Designing a minibinder against CMP-N-acetylneuraminic acid synthetase

The target is CMP-N-acetylneuraminic acid synthetase from the Terrabacteria group, possibly just one domain of it: MITTAIMPIKLTNERFPGKNTKLLGDKPLLQYELDSLLQLEMLDSVNVYCSDETVCSYLPANARFVKRPEYLDLPTSNFTQIFDSFMKEVDSDIYVYAHATAPFITSETMRQCIEAVASGKYDSAFCAVKIQDYLWQDGEPLNFDPTNVPRSQDLKPIYRETSGVYVFTREAYEKCHRRIGLNPFVKEVTFKEAVDINNPEDFRLAEALLDLDV

The starting minibinder is: DDDDEEDEDDDEELMRKVQQLVFLLLQILIKAGAGPEELEEAKKILKELQERAKEYVEEKKKKKN

Modelled complex:
Amino acid sequence: MITTAIMPIKLTNERFPGKNTKLLGDKPLLQYELDSLLQLEMLDSVNVYCSDETVCSYLPANARFVKRPEYLDLPTSNFTQIFDSFMKEVDSDIYVYAHATAPFITSETMRQCIEAVASGKYDSAFCAVKIQDYLWQDGEPLNFDPTNVPRSQDLKPIYRETSGVYVFTREAYEKCHRRIGLNPFVKEVTFKEAVDINNPEDFRLAEALLDLDV
Amino acid sequence: DDDDEEDEDDDEELMRKVQQLVFLLLQILIKAGAGPEELEEAKKILKELQERAKEYVEEKKKKKN
Repeated sequence: MITTAIMPIKLTNERFPGKNTKLLGDKPLLQYELDSLLQLEMLDSVNVYCSDETVCSYLPANARFVKRPEYLDLPTSNFTQIFDSFMKEVDSDIYVYAHATAPFITSETMRQCIEAVASGKYDSAFCAVKIQDYLWQDGEPLNFDPTNVPRSQDLKPIYRETSGVYVFTREAYEKCHRRIGLNPFVKEVTFKEAVDINNPEDFRLAEALLDLDV
Repeated sequence: DDDDEEDEDDDEELMRKVQQLVFLLLQILIKAGAGPEELEEAKKILKELQERAKEYVEEKKKKKN
């Protein structure tokens, strides 16, 4: 069973120029999640999918560069367009789709997601933060019976999807054309693991969290 | 009246809330323009609070044995 990681990178970023190559502590942002992926022996390859070869100077030794067409750099390019293009270059049974903006996702979290999908029990996996509060939408409770209010610890949890890593089979993607299939494994992660860097304030938060064990 | 499973769920919730407080305080300080020295002082306090929360949970487990 072939398992392949892809990290899509666009070196130009309108919201936060230079984000992926900016030093977070002592190494570029993009290297954090790559280093975690590279610890995973079950991965047959770890691929950076980028149109710009200058990214190669930032890659760890065992990460592979795969050149993506420049037209996929348009702001309107979506996941399906990028991933369909990657599949033509790299065939695999299982794909791990990882975003460079989630530096704190651990190898162990990734391993559990990959193992869940590789077991055949789940067709996909994603990371999420547990929300265990009294939640309402449109005047209705989402996760509790208002006539018999439980303690907060007894609430059915709701999970907030994080964007750092997705694992899915080729078959699940071909069937659904999305990174979460019909039978996903939901991996609960910590708030630190859930950090996603979109702007300079997010980056400063990540800097503050580097040496916190949270 | 004391359910061991219920206490463990409460302890997990406490640790989760401590993580949320660390996250939110750091975000607030950054938005308020805190410099590196202020952030380092806040981190020291937050580390101490995390350690005390861990000790509290460990003390509860020992009393049950």

All structures and binding effects here are model predictions, and experiments might show something different.

What happens when P36, in the binder's second helix, becomes aspartate? With P36D, predicted affinity increases. The starting design cannot be placed reliably on the target, but now D36 forms a salt bridge with the target's R204, a pairing of opposite charges that may help fix its position. This design becomes the parent, the best so far and the base for further mutations.

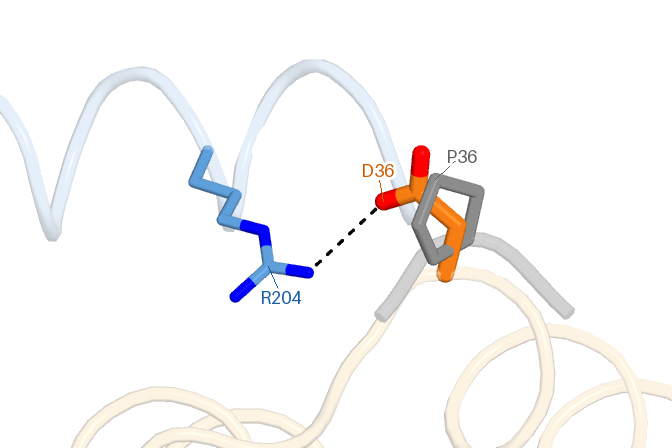
P36D beside the target's R204, with the old side chain in gray, the new one in orange and target residues in blue. Only one of the repeated predictions is pictured each time, with dashes for its possible hydrogen bonds; the description keeps to bonds found in a majority of the models.

How does R16W fare in the first helix? Predicted affinity holds steady. The arginine rests against the target's K130, while the tryptophan lies against Q132 and F191 instead. This looks like an even trade, and the parent keeps R16.

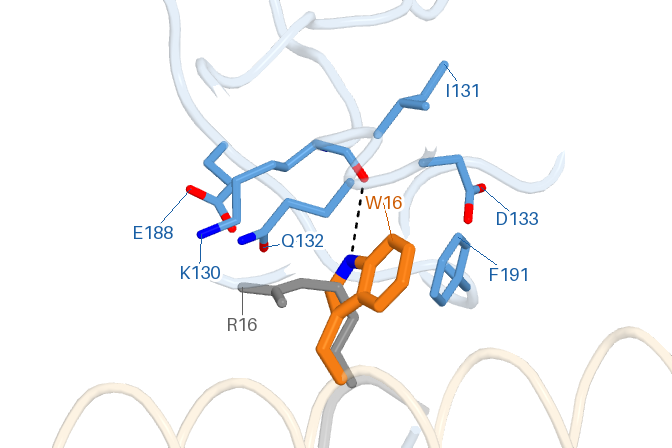
R16W with target residues including K130, Q132 and F191.

What about E13F, one turn earlier? This mutation increases predicted affinity. Glutamate only grazes the target's S152, whereas phenylalanine spreads across Q132, S152 and Q153, probably because even polar residues offer a surface for a flat ring. The binder's R16 also gains a hydrogen bond to Q132 and contact with F191, though its D10 loses a hydrogen bond to Q153. F13 is carried forward.

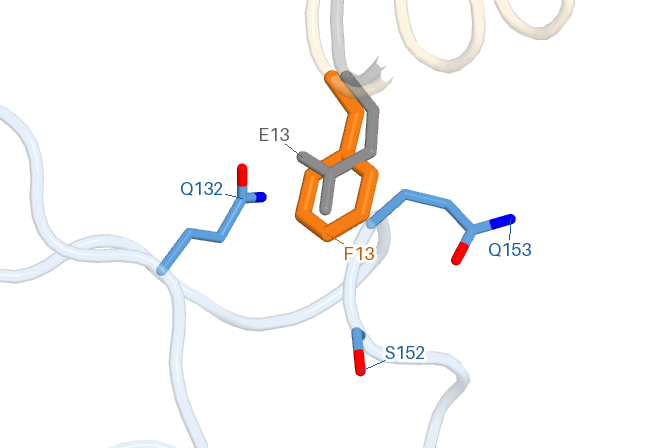
E13F with the target's Q132, S152 and Q153.

What do K43Y and Q50I do together in the second helix? Predicted affinity decreases sharply, and the binder no longer has a dependable placement. In the parent, K43 forms a salt bridge with the target's D211, hydrogen bonds to the backbone of A208 and leans on A208 and L212. Q50 hydrogen bonds to the backbone of the target's D213. Tyrosine lacks the charge and isoleucine's side chain cannot hydrogen bond, so either could be responsible. Both are discarded.

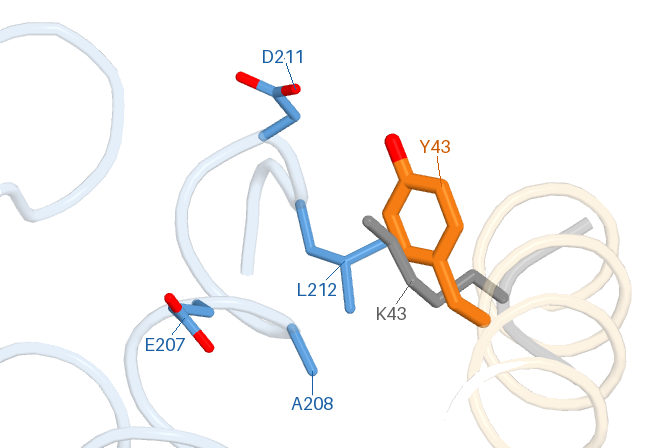
K43Y with the target's E207, A208, D211 and L212.

Where does F13V lead? Predicted affinity decreases. Of the target residues under the phenylalanine, valine reaches only Q153, giving up Q132 and S152. The binder's D10 also loses its salt bridge with R151. A small, branched side chain seems a poor substitute for the ring, and F13 stays.

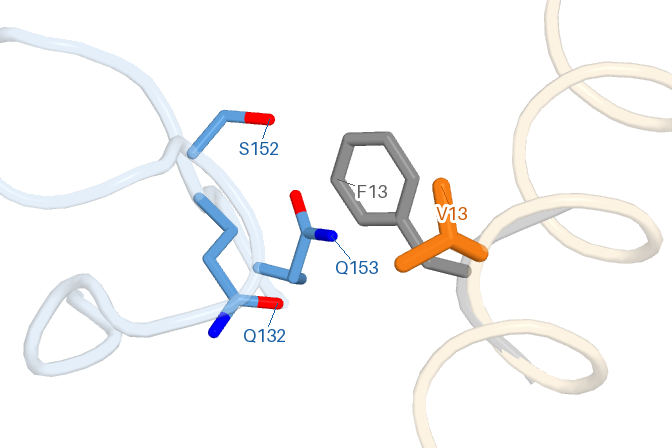
F13V with the target's Q132, S152 and Q153.

What comes of pairing Q19K in the first helix with G35M in the connecting loop? Together they increase predicted affinity. Q19 sits against the target's F191 and V214, while K19 keeps V214 and reaches D213, forming a salt bridge. Position 35 only brushes the target's R204, before and after. The new charge pair is a plausible explanation, but neither mutation is tested alone. Both join the parent.

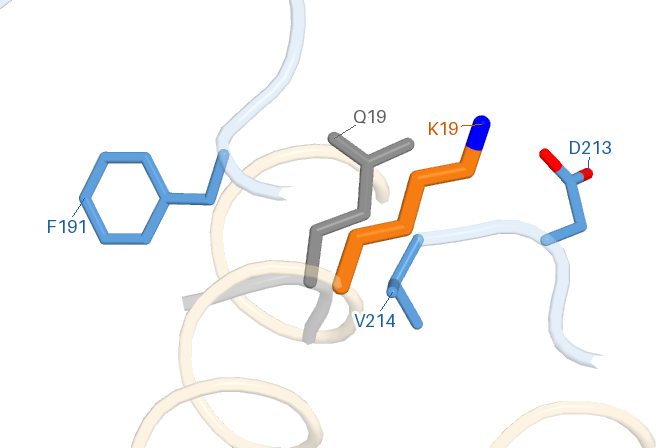
Q19K with the target's F191, D213 and V214.

How does the binder respond to R16M, F23L and A34L at once? Predicted affinity is essentially unchanged. M16 meets the target's F191, giving up arginine's hydrogen bond to Q132 and its contact with the similarly charged K130. F23 lies against the target's F191, K192, V195, L205 and L209, of which leucine retains just L205 and L209. Position 34 keeps its backbone hydrogen bond to R204. Gains and losses may be cancelling, and none of these mutations is kept.

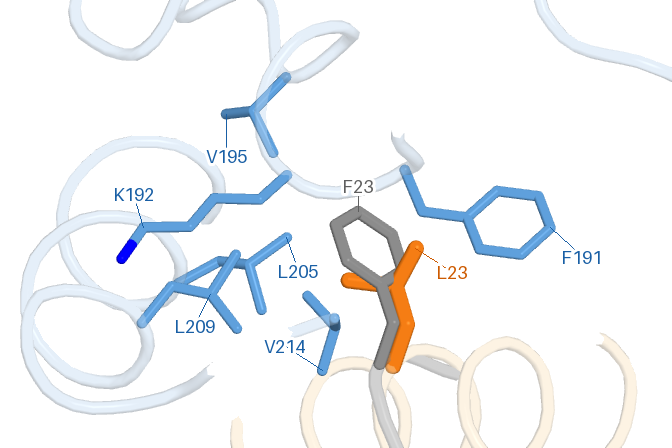
F23L with the target's F191, K192, V195, L205, L209 and V214.

And F23H on its own? The decrease in predicted affinity is large. Histidine holds on to the target's F191 and L205 but loses K192, V195 and L209, and the binder's L24 slips off F191. Leucine also covers less of this patch without such a penalty, albeit alongside other mutations, so the likelier problem is a polar ring on a greasy surface. The parent retains F23.

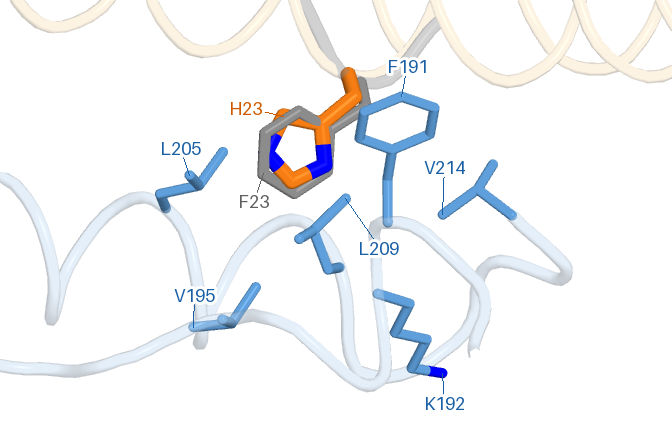
F23H with target residues including F191, V195, L205 and L209.

What does F13Y change? Predicted affinity stays about level, so F13 remains. Tyrosine touches the target's Q153 but loses Q132 and S152, just as valine does. The contacts therefore do not explain why the two fare differently, although a large aromatic side chain may matter more than its exact partners.

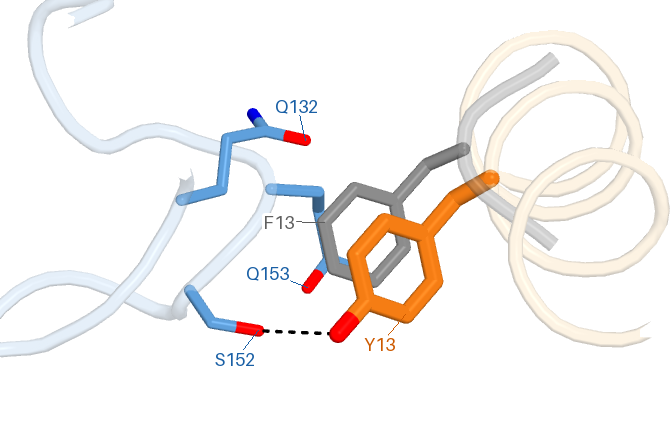
F13Y with the target's Q132, S152 and Q153.

What is the effect of D36W, back in the second helix? It decreases predicted affinity. The salt bridge with the target's R204 disappears, and tryptophan makes only glancing contact there. Together with the first trial, this suggests that negative charge serves the position better than bulk. D36 stays.

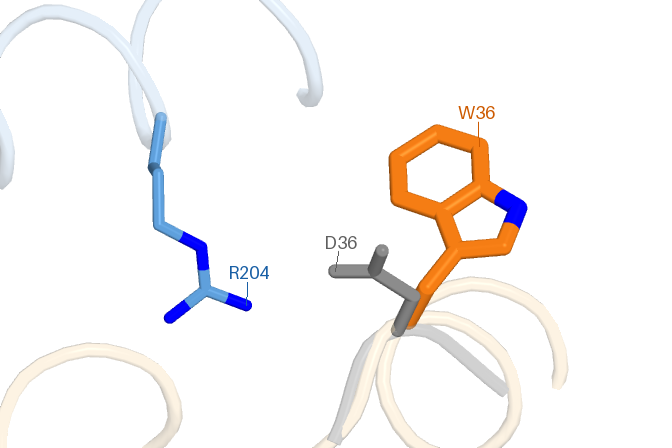
D36W with the target's R204.

How does R16W do in the current parent? This time predicted affinity increases, and W16 is adopted. Here arginine hydrogen bonds to the target's Q132 but also presses against the positive K130. Tryptophan removes that repulsion and covers K130, Q132 and F191 together, whereas earlier it missed K130. The parent has since acquired F13, K19 and M35, which may change how the ring sits. A neutral mutation can be worth retesting once its surroundings change.

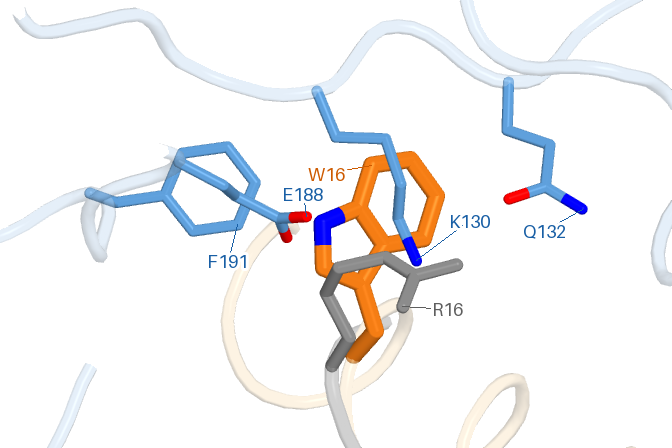
R16W with the target's K130, Q132, E188 and F191.

What follows from combining D9K, R52A and K54E? Predicted affinity increases, and all three pass into the parent. In the first helix, D9 sits near the target's negative D154, and K9 removes that repulsion while only skimming Q153 and D154. In the second helix, position 52 has no lasting target contact either way. E54 replaces a faint contact with the target's D213 with a like-charge approach, and the binder's K19 loses its salt bridge to that residue. Relief near D154 may outweigh these costs, but no single mutation can be credited.

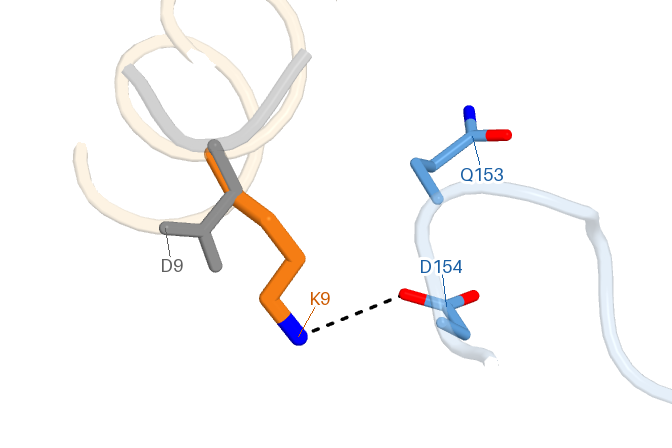
D9K with the target's Q153 and D154.

Do D2E and K47R make a difference? Predicted affinity hardly moves, and the parent stands. Position 2, in the opening loop, makes no consistent contact as either acid. In the second helix, R47 reproduces lysine's salt bridge with the target's D211 and its contact with L212.

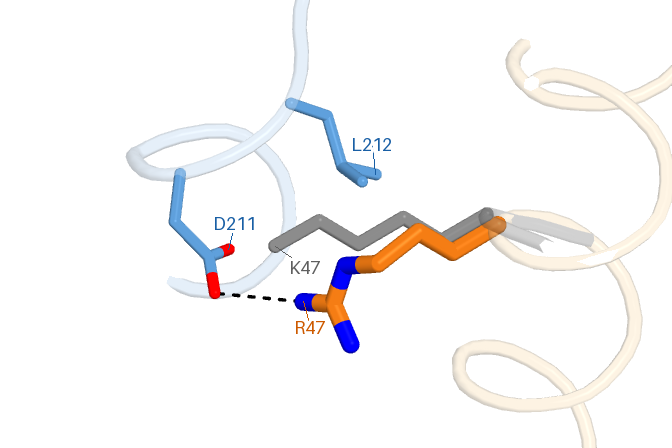
K47R with the target's D211 and L212.

How do E6I, V22M and F23W work out in the first helix? The set decreases predicted affinity and is dropped. I6 escapes repulsion from the target's D154 but gives up glutamate's salt bridge with R151. M22 adds the target's L212 to valine's contact with V214, while W23 loses V214 and keeps the rest of phenylalanine's patch. The binder's K19 even regains its salt bridge with D213. Losing the R151 pairing or crowding the hydrophobic patch could be the cause, but the trial cannot separate them.

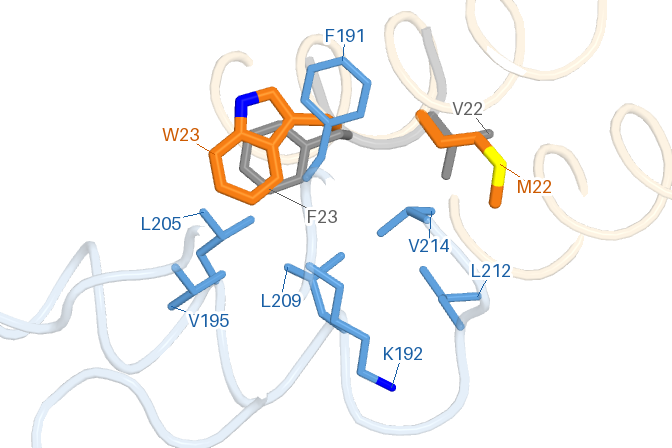
F23W and V22M with target residues including F191, L205, L209, L212 and V214.

What about A34K in the connecting loop? Predicted affinity decreases, so A34 is retained. The backbone hydrogen bond to the target's R204 survives, leaving no obvious explanation in the contacts. Since uncharged leucine appears tolerated here in an earlier combination, positive charge in the vicinity of R204 is one possible cause.

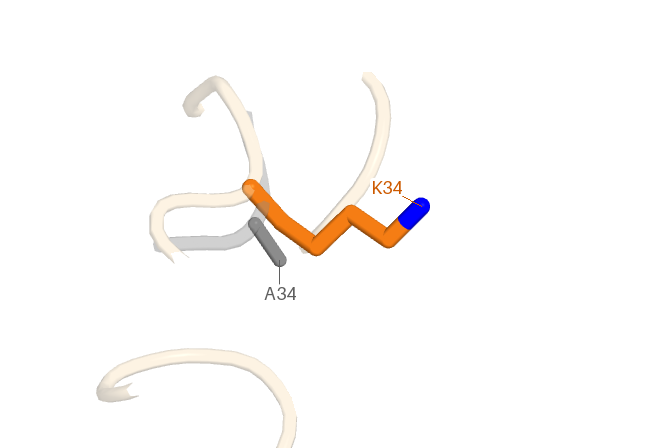
A34K, with no target residue close enough to be drawn.

What does K47R do without D2E? Predicted affinity again shows no real change. Both side chains pair with the target's D211 and rest on L212, suggesting that either long, positive residue will serve. The parent keeps K47.

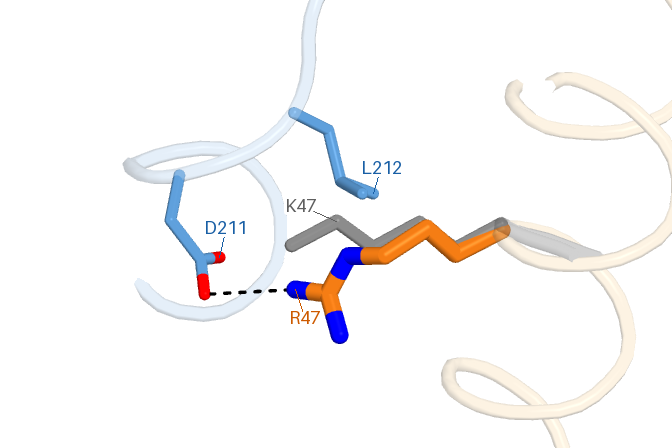
K47R with the target's D211 and L212.

The best design overall carries D9K, E13F, R16W, Q19K, G35M, P36D, R52A and K54E. Its predicted affinity is far higher than at the start, and its interface is modelled with confidence. Its sequence is: DDDDEEDEKDDEFLMWKVKQLVFLLLQILIKAGAMDEELEEAKKILKELQEAAEEYVEEKKKKKN

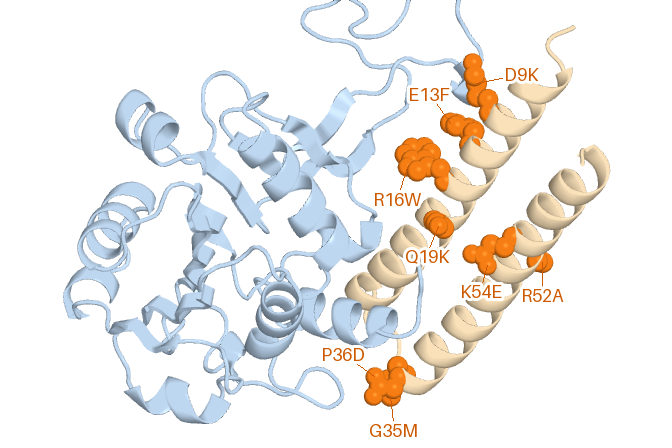
The final complex, with the target in pale blue, the binder in pale orange and side chains that differ from the start as orange spheres.

For this target, the predictions favor a hydrophobic center on the binder's first helix. F23 covers the target's F191, V195, L205, L209 and V214, flanked by the binder's K19, Q20, V22, Q27 and I30. Large aromatic side chains suit the neighboring surface, with phenylalanine or tyrosine at binder position 13 near the target's Q153, and tryptophan at 16 across K130, Q132 and F191.

Around that center, the predictions favor complementary charges and hydrogen bonds. The binder's E6 and D10 pair with the target's R151, and its D36 pairs with R204. Binder K43 and either lysine or arginine at 47 meet the target's D211, while Q50 bonds to the backbone of D213. They disfavor histidine at binder position 23, valine at 13, lysine at 34, tryptophan in place of the acid at 36, and replacing K43 and Q50 together with tyrosine and isoleucine.